Target, a PadR family transcriptional regulator from the Terrabacteria group: MPLPPSSAMTELRRGVVEYCVLALLEVEDRYGFDLVRTMSAMGGLVTSQGTVYPLLNRLKESRLVSTSWRPGTGDRARKYYQLTAEGSLALARFRSEWRTFREMVELVLFPAGELR

Starting antibody Fv: VH: QVQLQQSDAELVKPGASVKISCKASGYDFDSGRLHWVKQKPEQGLEWIGYIKPYNGYTKYNEKFKGKATLTADKSSSTAYMQLNSLTSEDSAVYFCKMGADDYWGQGTTLTVSS VL: DIVMTQSQKFMSTSLGNRVSVTCKASQNIALLVAWFQQKPGQSPKTLIYSSDERESGVPDRFTGSGSGTDFTLTINNVQSEDLAEYFCQQYFRRSRTFGGGTKLEIK

Predicted starting complex, target first:
């Protein structure tokens, strides 16, 4: 029986997943159902679909994303999420910080890897 | 009722520039992103970039930086793609496309011939 | 760039049959694949997005499946109007890339 994810891994995921959503929105505006499905299909990023909508609400409250209702194909409207200017800046800063953080962590955790 | 109407086919000489238009109707031009795609029969489809019409923000495929320039005019609901320093490799059909709502223009054929 | 590979450039089938068009991504792209149909002389038309979501107005004999790296467009009960080229496209990364296309012939 595999061990459950550590509490450290759970906390790391929680801090990172918001920026994964921002990165997906940098690529294209997306409606909420599409985001939920996409995040769930990326194994290891979320533990349940129920965590994605509260996360989207937090991003909206922090003004990192905005929403709009758009006509979908056919006659139904969909609630789309868009990256804001503030969200773009937050994502750019996170990318830079993450690259530095990841490199240092890997240097410490995997000393043999740095030989290549 | 969403429609993307592109400008007519162009025949141009190498070294020239061309500006292809894409006029939107039936939706709010300021919403979403407008994409441009190149199609050659032997090389398939290539994404060029997008523009957000409401603020003019652009992103480009690295391959097309310096080749293509995307602009938009909100008052006429028209997006433009300028292609510079044309060569025979630029001969293709070019499409505009709404990103999130996936409506395509009819395509504009560009022929670069000496 | 993420390479999208459609290993069969041509496929031939008969009316009423089932045909499957495959597409392989060079890395995990979750569900962020779209399928397009392009008939001769026309612009592409979206059939499927998010791997298995049918666009409005697309007959339900078109279905999509797959996640990660392996994706499939299945056409059940092939009709004469399905004569077209079919492309996959990833939109996981900003630089979207397309598969090379699969031309469906109906004998």
């Amino acid at each position: 029986m595999p061990l459950p994810p550590s509490s450290a891994m759970t906390e790391l995921r929680r801090g990172v997943v918001e920026y994964c959503v921002l990165a997906l929105l940098e690529v294209e505006d997306r409606y909420g159902f599409d985001l939920v499905r996409t995040m769930s299909a990326m194994g290891g990023l979320v533990t349940s679909q129920g965590t994605v909508y509260p996360l989207l609400n937090r991003l909206k409250e922090s003004r990192l994303v905005s929403t709009s209702w758009r006509p979908g194909t056919g006659d139904r409207a969909r609630k789309y999420y868009q990256l804001t200017a503030e969200g773009s800046l937050a994502l750019a800063r996170f990318r830079s910080e993450w690259r530095t953080f990841r490199e240092m962590v890997e240097l410490v955790l995997f000393p043999a890897g740095e030989l290549r | 009722q969403v429609q993307l109407q592109q400008s007519d086919a162009e025949l141009v000489k190498p070294g020239a520039s061309v500006k292809i238009s894409c006029k939107a109707s039936g939706y709010d031009f300021d919403s979403g992103r407008l994409h441009w795609v190149k199609q050659k029969p032997e090389q398939g489809l290539e994404w060029i970039g997008y523009i957000k019409p409401y603020n003019g923000y652009t992103k480009y495929n690295e391959k097309f930086k310096g080749k293509a320039t995307l602009t938009a005019d909100k008052s006429s609901s028209t997006a433009y793609m300028q292609l510079n320093s044309l060569t025979s490799e630029d001969s293709a059909v070019y499409f505009c496309k709404m990103g999130a709502d996936d409506y395509w223009g009819q395509g504009t054929t560009l022929t670069v011939s000496s | 760039d993420i390479v999208m590979t459609q290993s069969q450039k041509f496929m031939s089938t008969s009316l009423g049959n089932r045909v499957s068009v495959t597409c392989k991504a060079s890395q995990n792209i979750a569900l962020l694949v779209a399928w397009f149909q392009q008939k001769p002389g026309q612009s592409p038309k979206t059939l499927i997005y998010s791997s298995d979501e049918r666009e409005s107005g697309v007959p339900d004999r078109f279905t999509g499946s797959g996640s990660g790296t392996d994706f499939t467009l299945t056409i059940n009960n092939v009709q004469s109007e399905d004569l077209a080229e079919y492309f996959c496209q990833q939109y996981f990364r900003r630089s979207r890339t397309f598969g090379g296309g699969t031309k469906l012939e109906i004998k």

The site spans the target's L24–Y31 segment, the helix face from D34 to M42, and strand and loop residues including S68, R70, T73, R78 and Y80. Antibody residues carry the prefix H: or L: and are numbered sequentially along each chain; target residues have no prefix. All structures and binding effects here are computed predictions, not experimental measurements.

The first candidate combines H:S31D and L:R94Y. H:S31 grazes R70, and L:R94, in CDR-L3, forms a salt bridge with E26. The pair is predicted to be beneficial and becomes the parent sequence. H:D31 lies near S68, while L:Y94 packs against V27. H:K59 takes over the bridge to E26 and H:K52 reaches the L83 backbone, so the gain may come from adding nonpolar contact while keeping E26 paired.

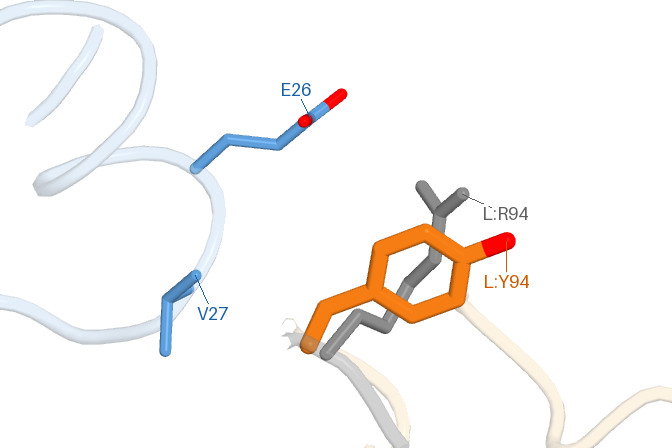
L:R94Y with E26 and V27; in close-ups, old side chains are gray, new ones orange and target residues blue. In every panel, a dashed line is a polar contact in that particular model; a bond that most other predictions lack is treated as absent in the text.

H:Y103T changes a CDR-H3 residue with no stable target contact, and L:L32E a CDR-L1 leucine resting on T38. The calculation disfavors this candidate. L:E32 bridges to R30 and hydrogen-bonds to T38, while H:T103 stays unengaged. The added contacts do not explain the loss.

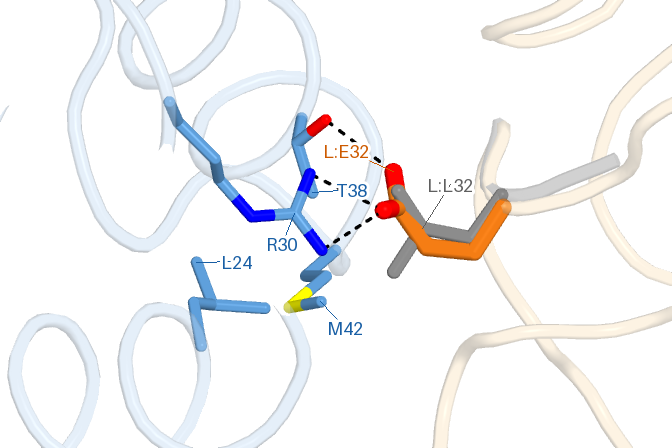
L:L32E with L24, R30, T38 and M42.

H:G32W and H:D101Y replace residues at the edge of contact, the glycine near D29 and R70 and the aspartate near Y80. The predicted effect is neutral. H:W32 spreads over D29, W69–P71 and Y80, and H:Y101 also packs there, hydrogen-bonding to Y80. Covering more of this surface apparently offers no net advantage.

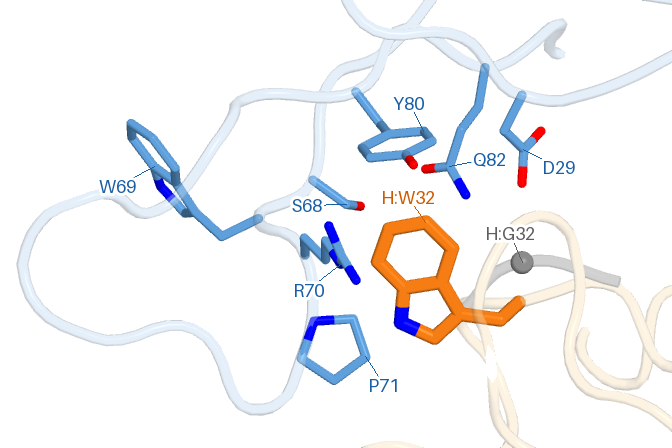
H:G32W with D29, S68–P71, Y80 and Q82.

H:Y50R and L:R96E come next. H:Y50 hydrogen-bonds to the E26 backbone; L:R96 bonds to the V27 backbone and pairs with E28. Together they are predicted to be deleterious. H:R50 only brushes E26, L:E96 puts a negative charge beside E28, and H:H35 loses its bond to E28. Repulsion in place of a salt bridge is the likely cause.

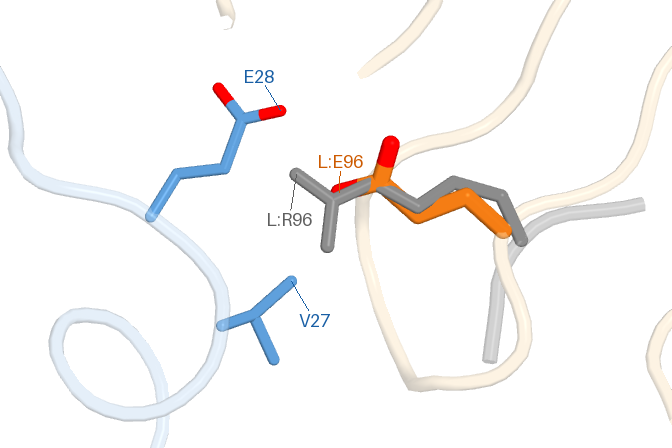
L:R96E with V27 and E28.

L:L31I alters a leucine lying against R37 and A41, and L:S50T a serine bonded to D34 and, through its backbone, R37. The calculation registers little change. Isoleucine preserves the packing, and threonine bonds to R37 but not D34, suggesting that this helix face accepts conservative exchanges.

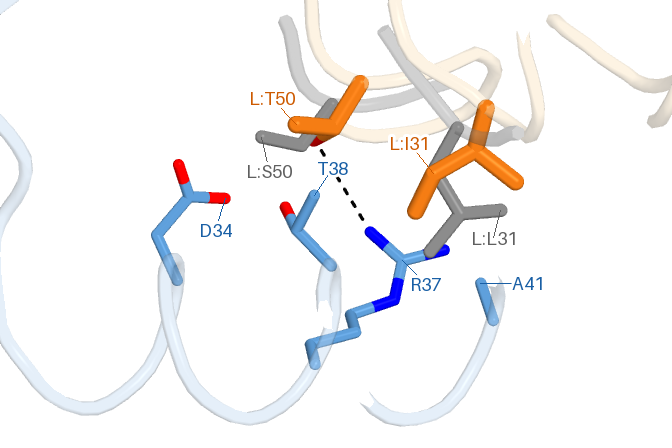
L:L31I and L:S50T with D34, R37, T38 and A41.

H:Y103R, at the noncontacting CDR-H3 position, accompanies L:L32Y, at the leucine on T38. This candidate is strongly disfavored. L:Y32 packs and hydrogen-bonds with R30, D34 and T38, but L:A30 loses M42 and L:L31 loses A41. The ring may crowd CDR-L1 off the helix, although H:R103, which makes no steady contact, could also contribute.

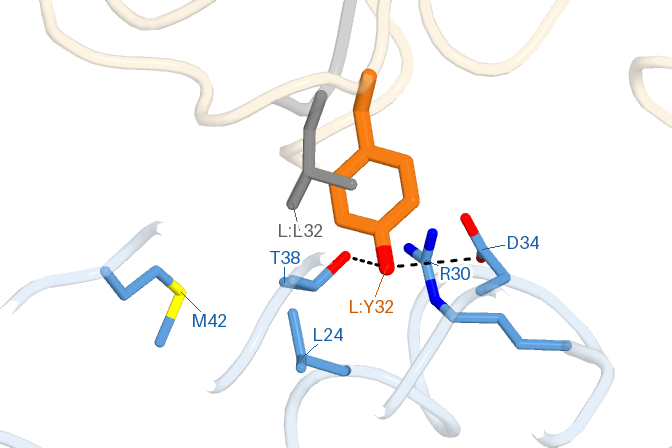
L:L32Y with L24, R30, D34, T38 and M42.

H:H35R replaces a histidine bonded to E28, while H:D101Y again replaces the aspartate near Y80. The prediction is deleterious. H:R35 bridges to E28 and bonds to the V27 backbone, yet H:K52 and H:K59 lose L83 and E26. H:Y101 makes only glancing contacts. Since that tyrosine was tolerated alongside H:W32, the longer arginine may be displacing CDR-H2.

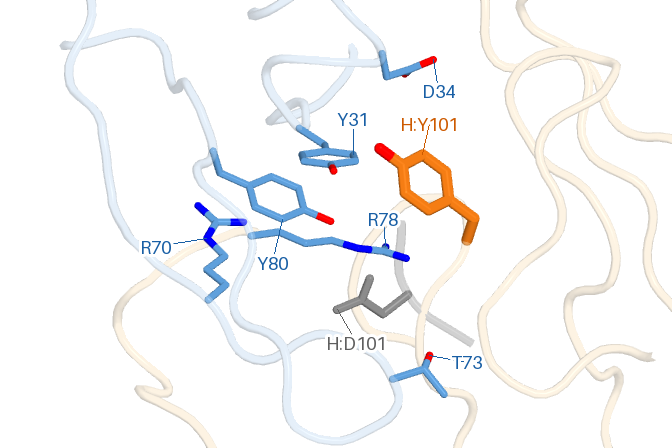
H:D101Y with Y31, D34, R70, T73, R78 and Y80.

H:R33A is paired with H:D101E, at the position beside Y80. H:R33, in CDR-H1, bonds to the L25–V27 backbone and forms salt bridges with E28 and D29. The calculation disfavors the pair. Alanine makes no lasting contact, the H:H35 bond to E28 disappears, and H:E101 remains peripheral. Leaving E28 less well covered plausibly accounts for the result.

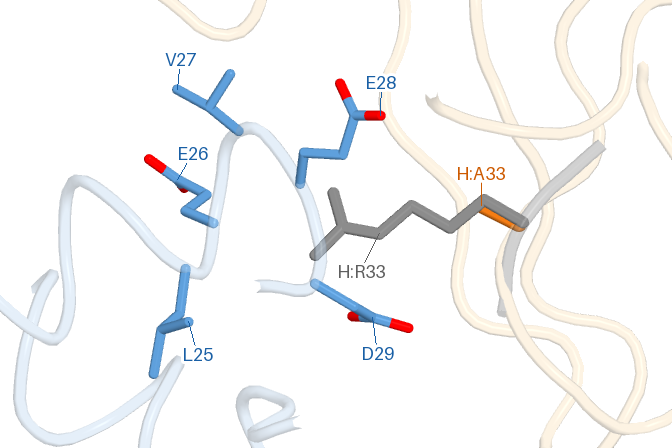
H:R33A with L25–D29.

L:L31M and L:Y91K change the leucine on R37 and A41 and a CDR-L3 tyrosine packed against R30. They are predicted to be neutral. Methionine retains R37, and L:K91 hydrogen-bonds to R30 through its backbone, an interaction that needs no aromatic ring.

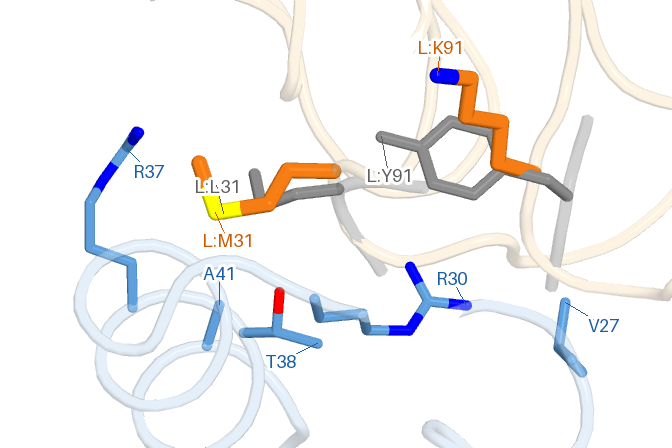
L:L31M and L:Y91K with V27, R30, R37, T38 and A41.

H:A100G affects a residue whose backbone bonds to E28, and L:S56D a serine bonded to the G74 backbone. This combination is predicted to be deleterious. H:G100 bonds to Y80 instead, L:D56 engages T73, and the CDR-H2 contacts with E26 and L83 vanish. A more flexible CDR-H3 may let the heavy chain shift, though neither mutation is tested alone.

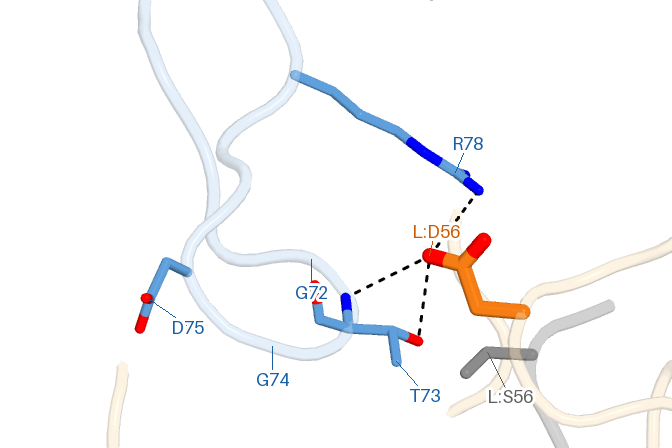
L:S56D with G72–D75 and R78.

H:Y103H is combined with L:L31K, replacing the noncontacting tyrosine and the leucine on R37 and A41. The predicted effect is strongly deleterious. L:K31 keeps A41 but brings a positive charge close to R37, which probably repels it. H:H103 makes no steady contact, but every change at this position has accompanied a loss, so the tyrosine may have a structural role.

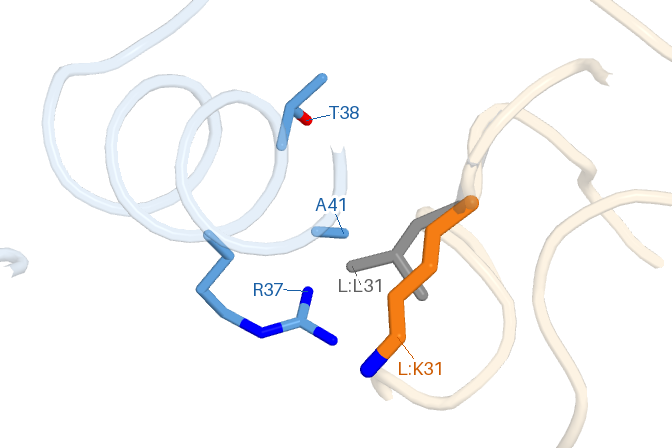
L:L31K with R37, T38 and A41.

L:Y49H changes a framework tyrosine that packs on Y31 and bonds to Y31 and R78; L:F92Y changes a phenylalanine on M42. The pair is disfavored by the calculation. L:H49 retains only the bond to Y31, and although L:Y92 still meets M42, L:A30 no longer does. The smaller ring at L:49 may cover its site less well.

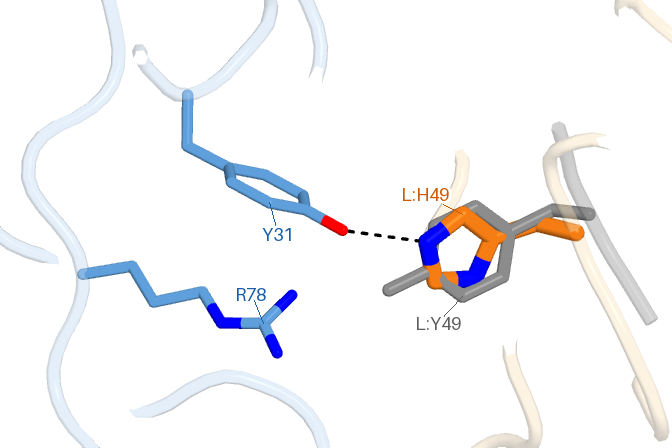
L:Y49H with Y31 and R78.

L:L32S and L:Y94L replace the residues packed against T38 and V27, respectively. The calculation favors this candidate, which becomes the parent sequence. L:S32 hydrogen-bonds to R30, and L:L94 maintains the V27 contact. L:F92 now reaches L24, L:E53 bridges to R78, and the L:Y91 backbone bonds to R30. Smaller side chains may let the light chain settle closer, but their separate contributions are unresolved.

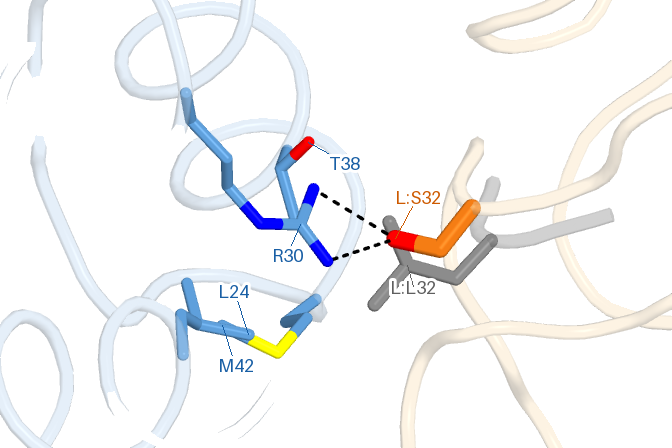
L:L32S with L24, R30, T38 and M42.

H:Y50H replaces the tyrosine bonded to the E26 backbone, and L:S56T a serine now resting on T73. No appreciable change is predicted. Both new residues merely skim the target, suggesting that neither original contact is essential.

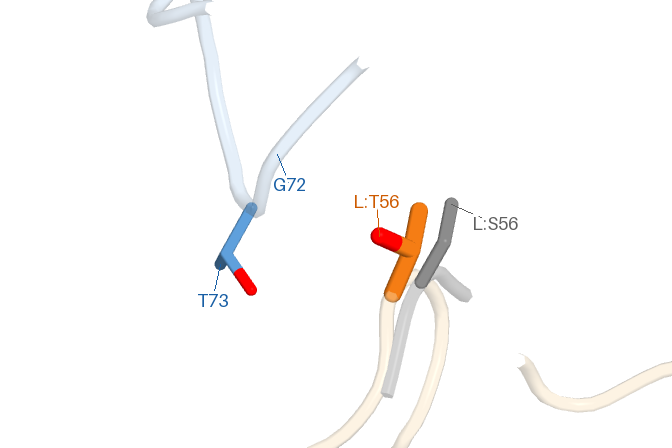
L:S56T with G72 and T73.

L:L31Y and L:Y91M alter the leucine on R37 and A41 and the tyrosine on R30. The outcome is computed to be neutral. L:Y31 packs on R37, while L:M91 touches E28 and retains the backbone bond to R30. L:E53 loses its bridge to R37, which the new packing may offset.

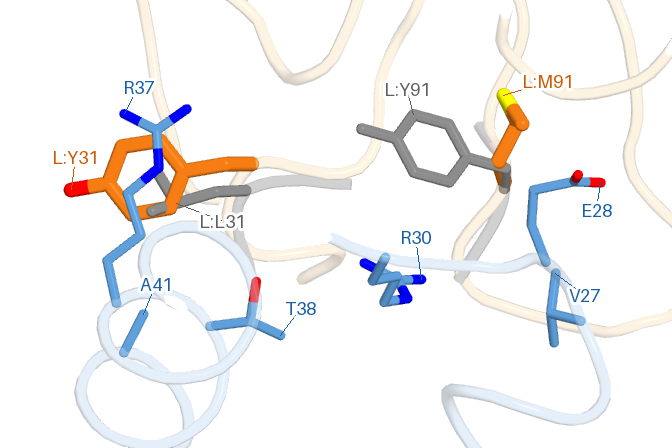
L:Y91M and L:L31Y with V27, E28, R30, R37, T38 and A41.

H:D31S reverts an aspartate now engaging S68 and R70, and H:R33H replaces the arginine spanning L25–D29. The calculation neither favors nor disfavors the pair. H:S31 grazes R70, and H:H33 packs on E28 without the arginine's polar network. The contacts do not readily explain this tolerance, though histidine, unlike alanine, still covers E28.

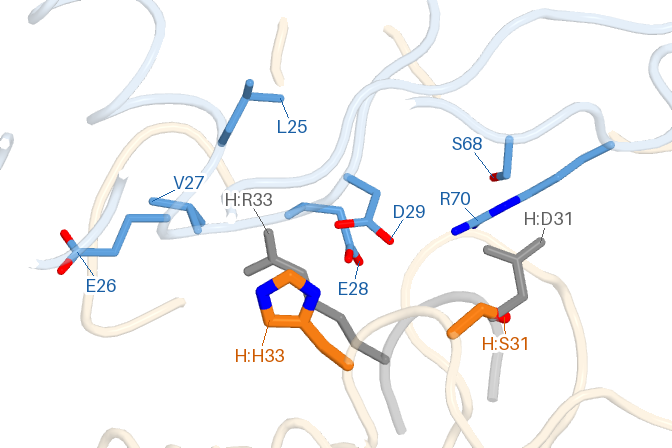
H:R33H and H:D31S with L25–D29, S68 and R70.

The best design carries H:S31D, L:L32S and L:R94L. It has a confidently modelled interface and is predicted to bind far better than the starting antibody.

Final sequence: VH: QVQLQQSDAELVKPGASVKISCKASGYDFDDGRLHWVKQKPEQGLEWIGYIKPYNGYTKYNEKFKGKATLTADKSSSTAYMQLNSLTSEDSAVYFCKMGADDYWGQGTTLTVSS VL: DIVMTQSQKFMSTSLGNRVSVTCKASQNIALSVAWFQQKPGQSPKTLIYSSDERESGVPDRFTGSGSGTDFTLTINNVQSEDLAEYFCQQYFRLSRTFGGGTKLEIK

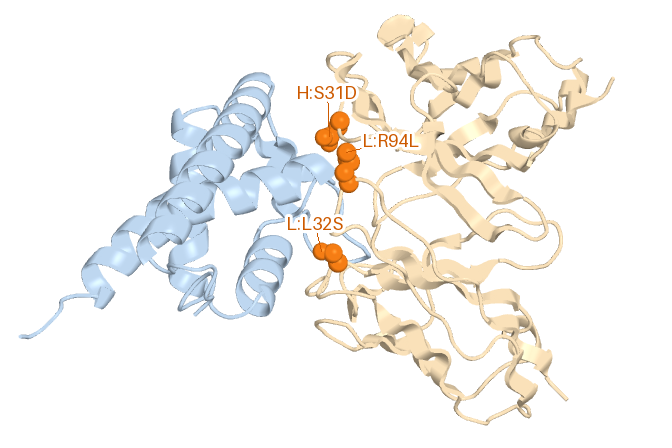
The final complex, with the target pale blue, the antibody pale orange and side chains that differ from the start as orange spheres.

The predictions favor a binder centered on the acidic E26–D29 stretch. L:R96, H:H35 and the H:A100 backbone surround E28, together with arginine or histidine at H:33, while H:K59 pairs with E26. Nearby, leucine at L:94 covers V27, L:F92 covers L24 and M42, and a small polar residue at L:32 meets R30. The basic R37 and R78 are matched by the acids L:D52 and L:E53, with uncharged packing from L:31 and tyrosine at L:49.

Because mutations come in pairs, individual assignments remain inferences. The calculation argues against an acid at L:96, lysine at L:31, tyrosine or glutamate at L:32, arginine at H:35, alanine at H:33, glycine at H:100 and replacement of H:Y103. Extra aromatic bulk around R70 and Y80 brings no predicted gain.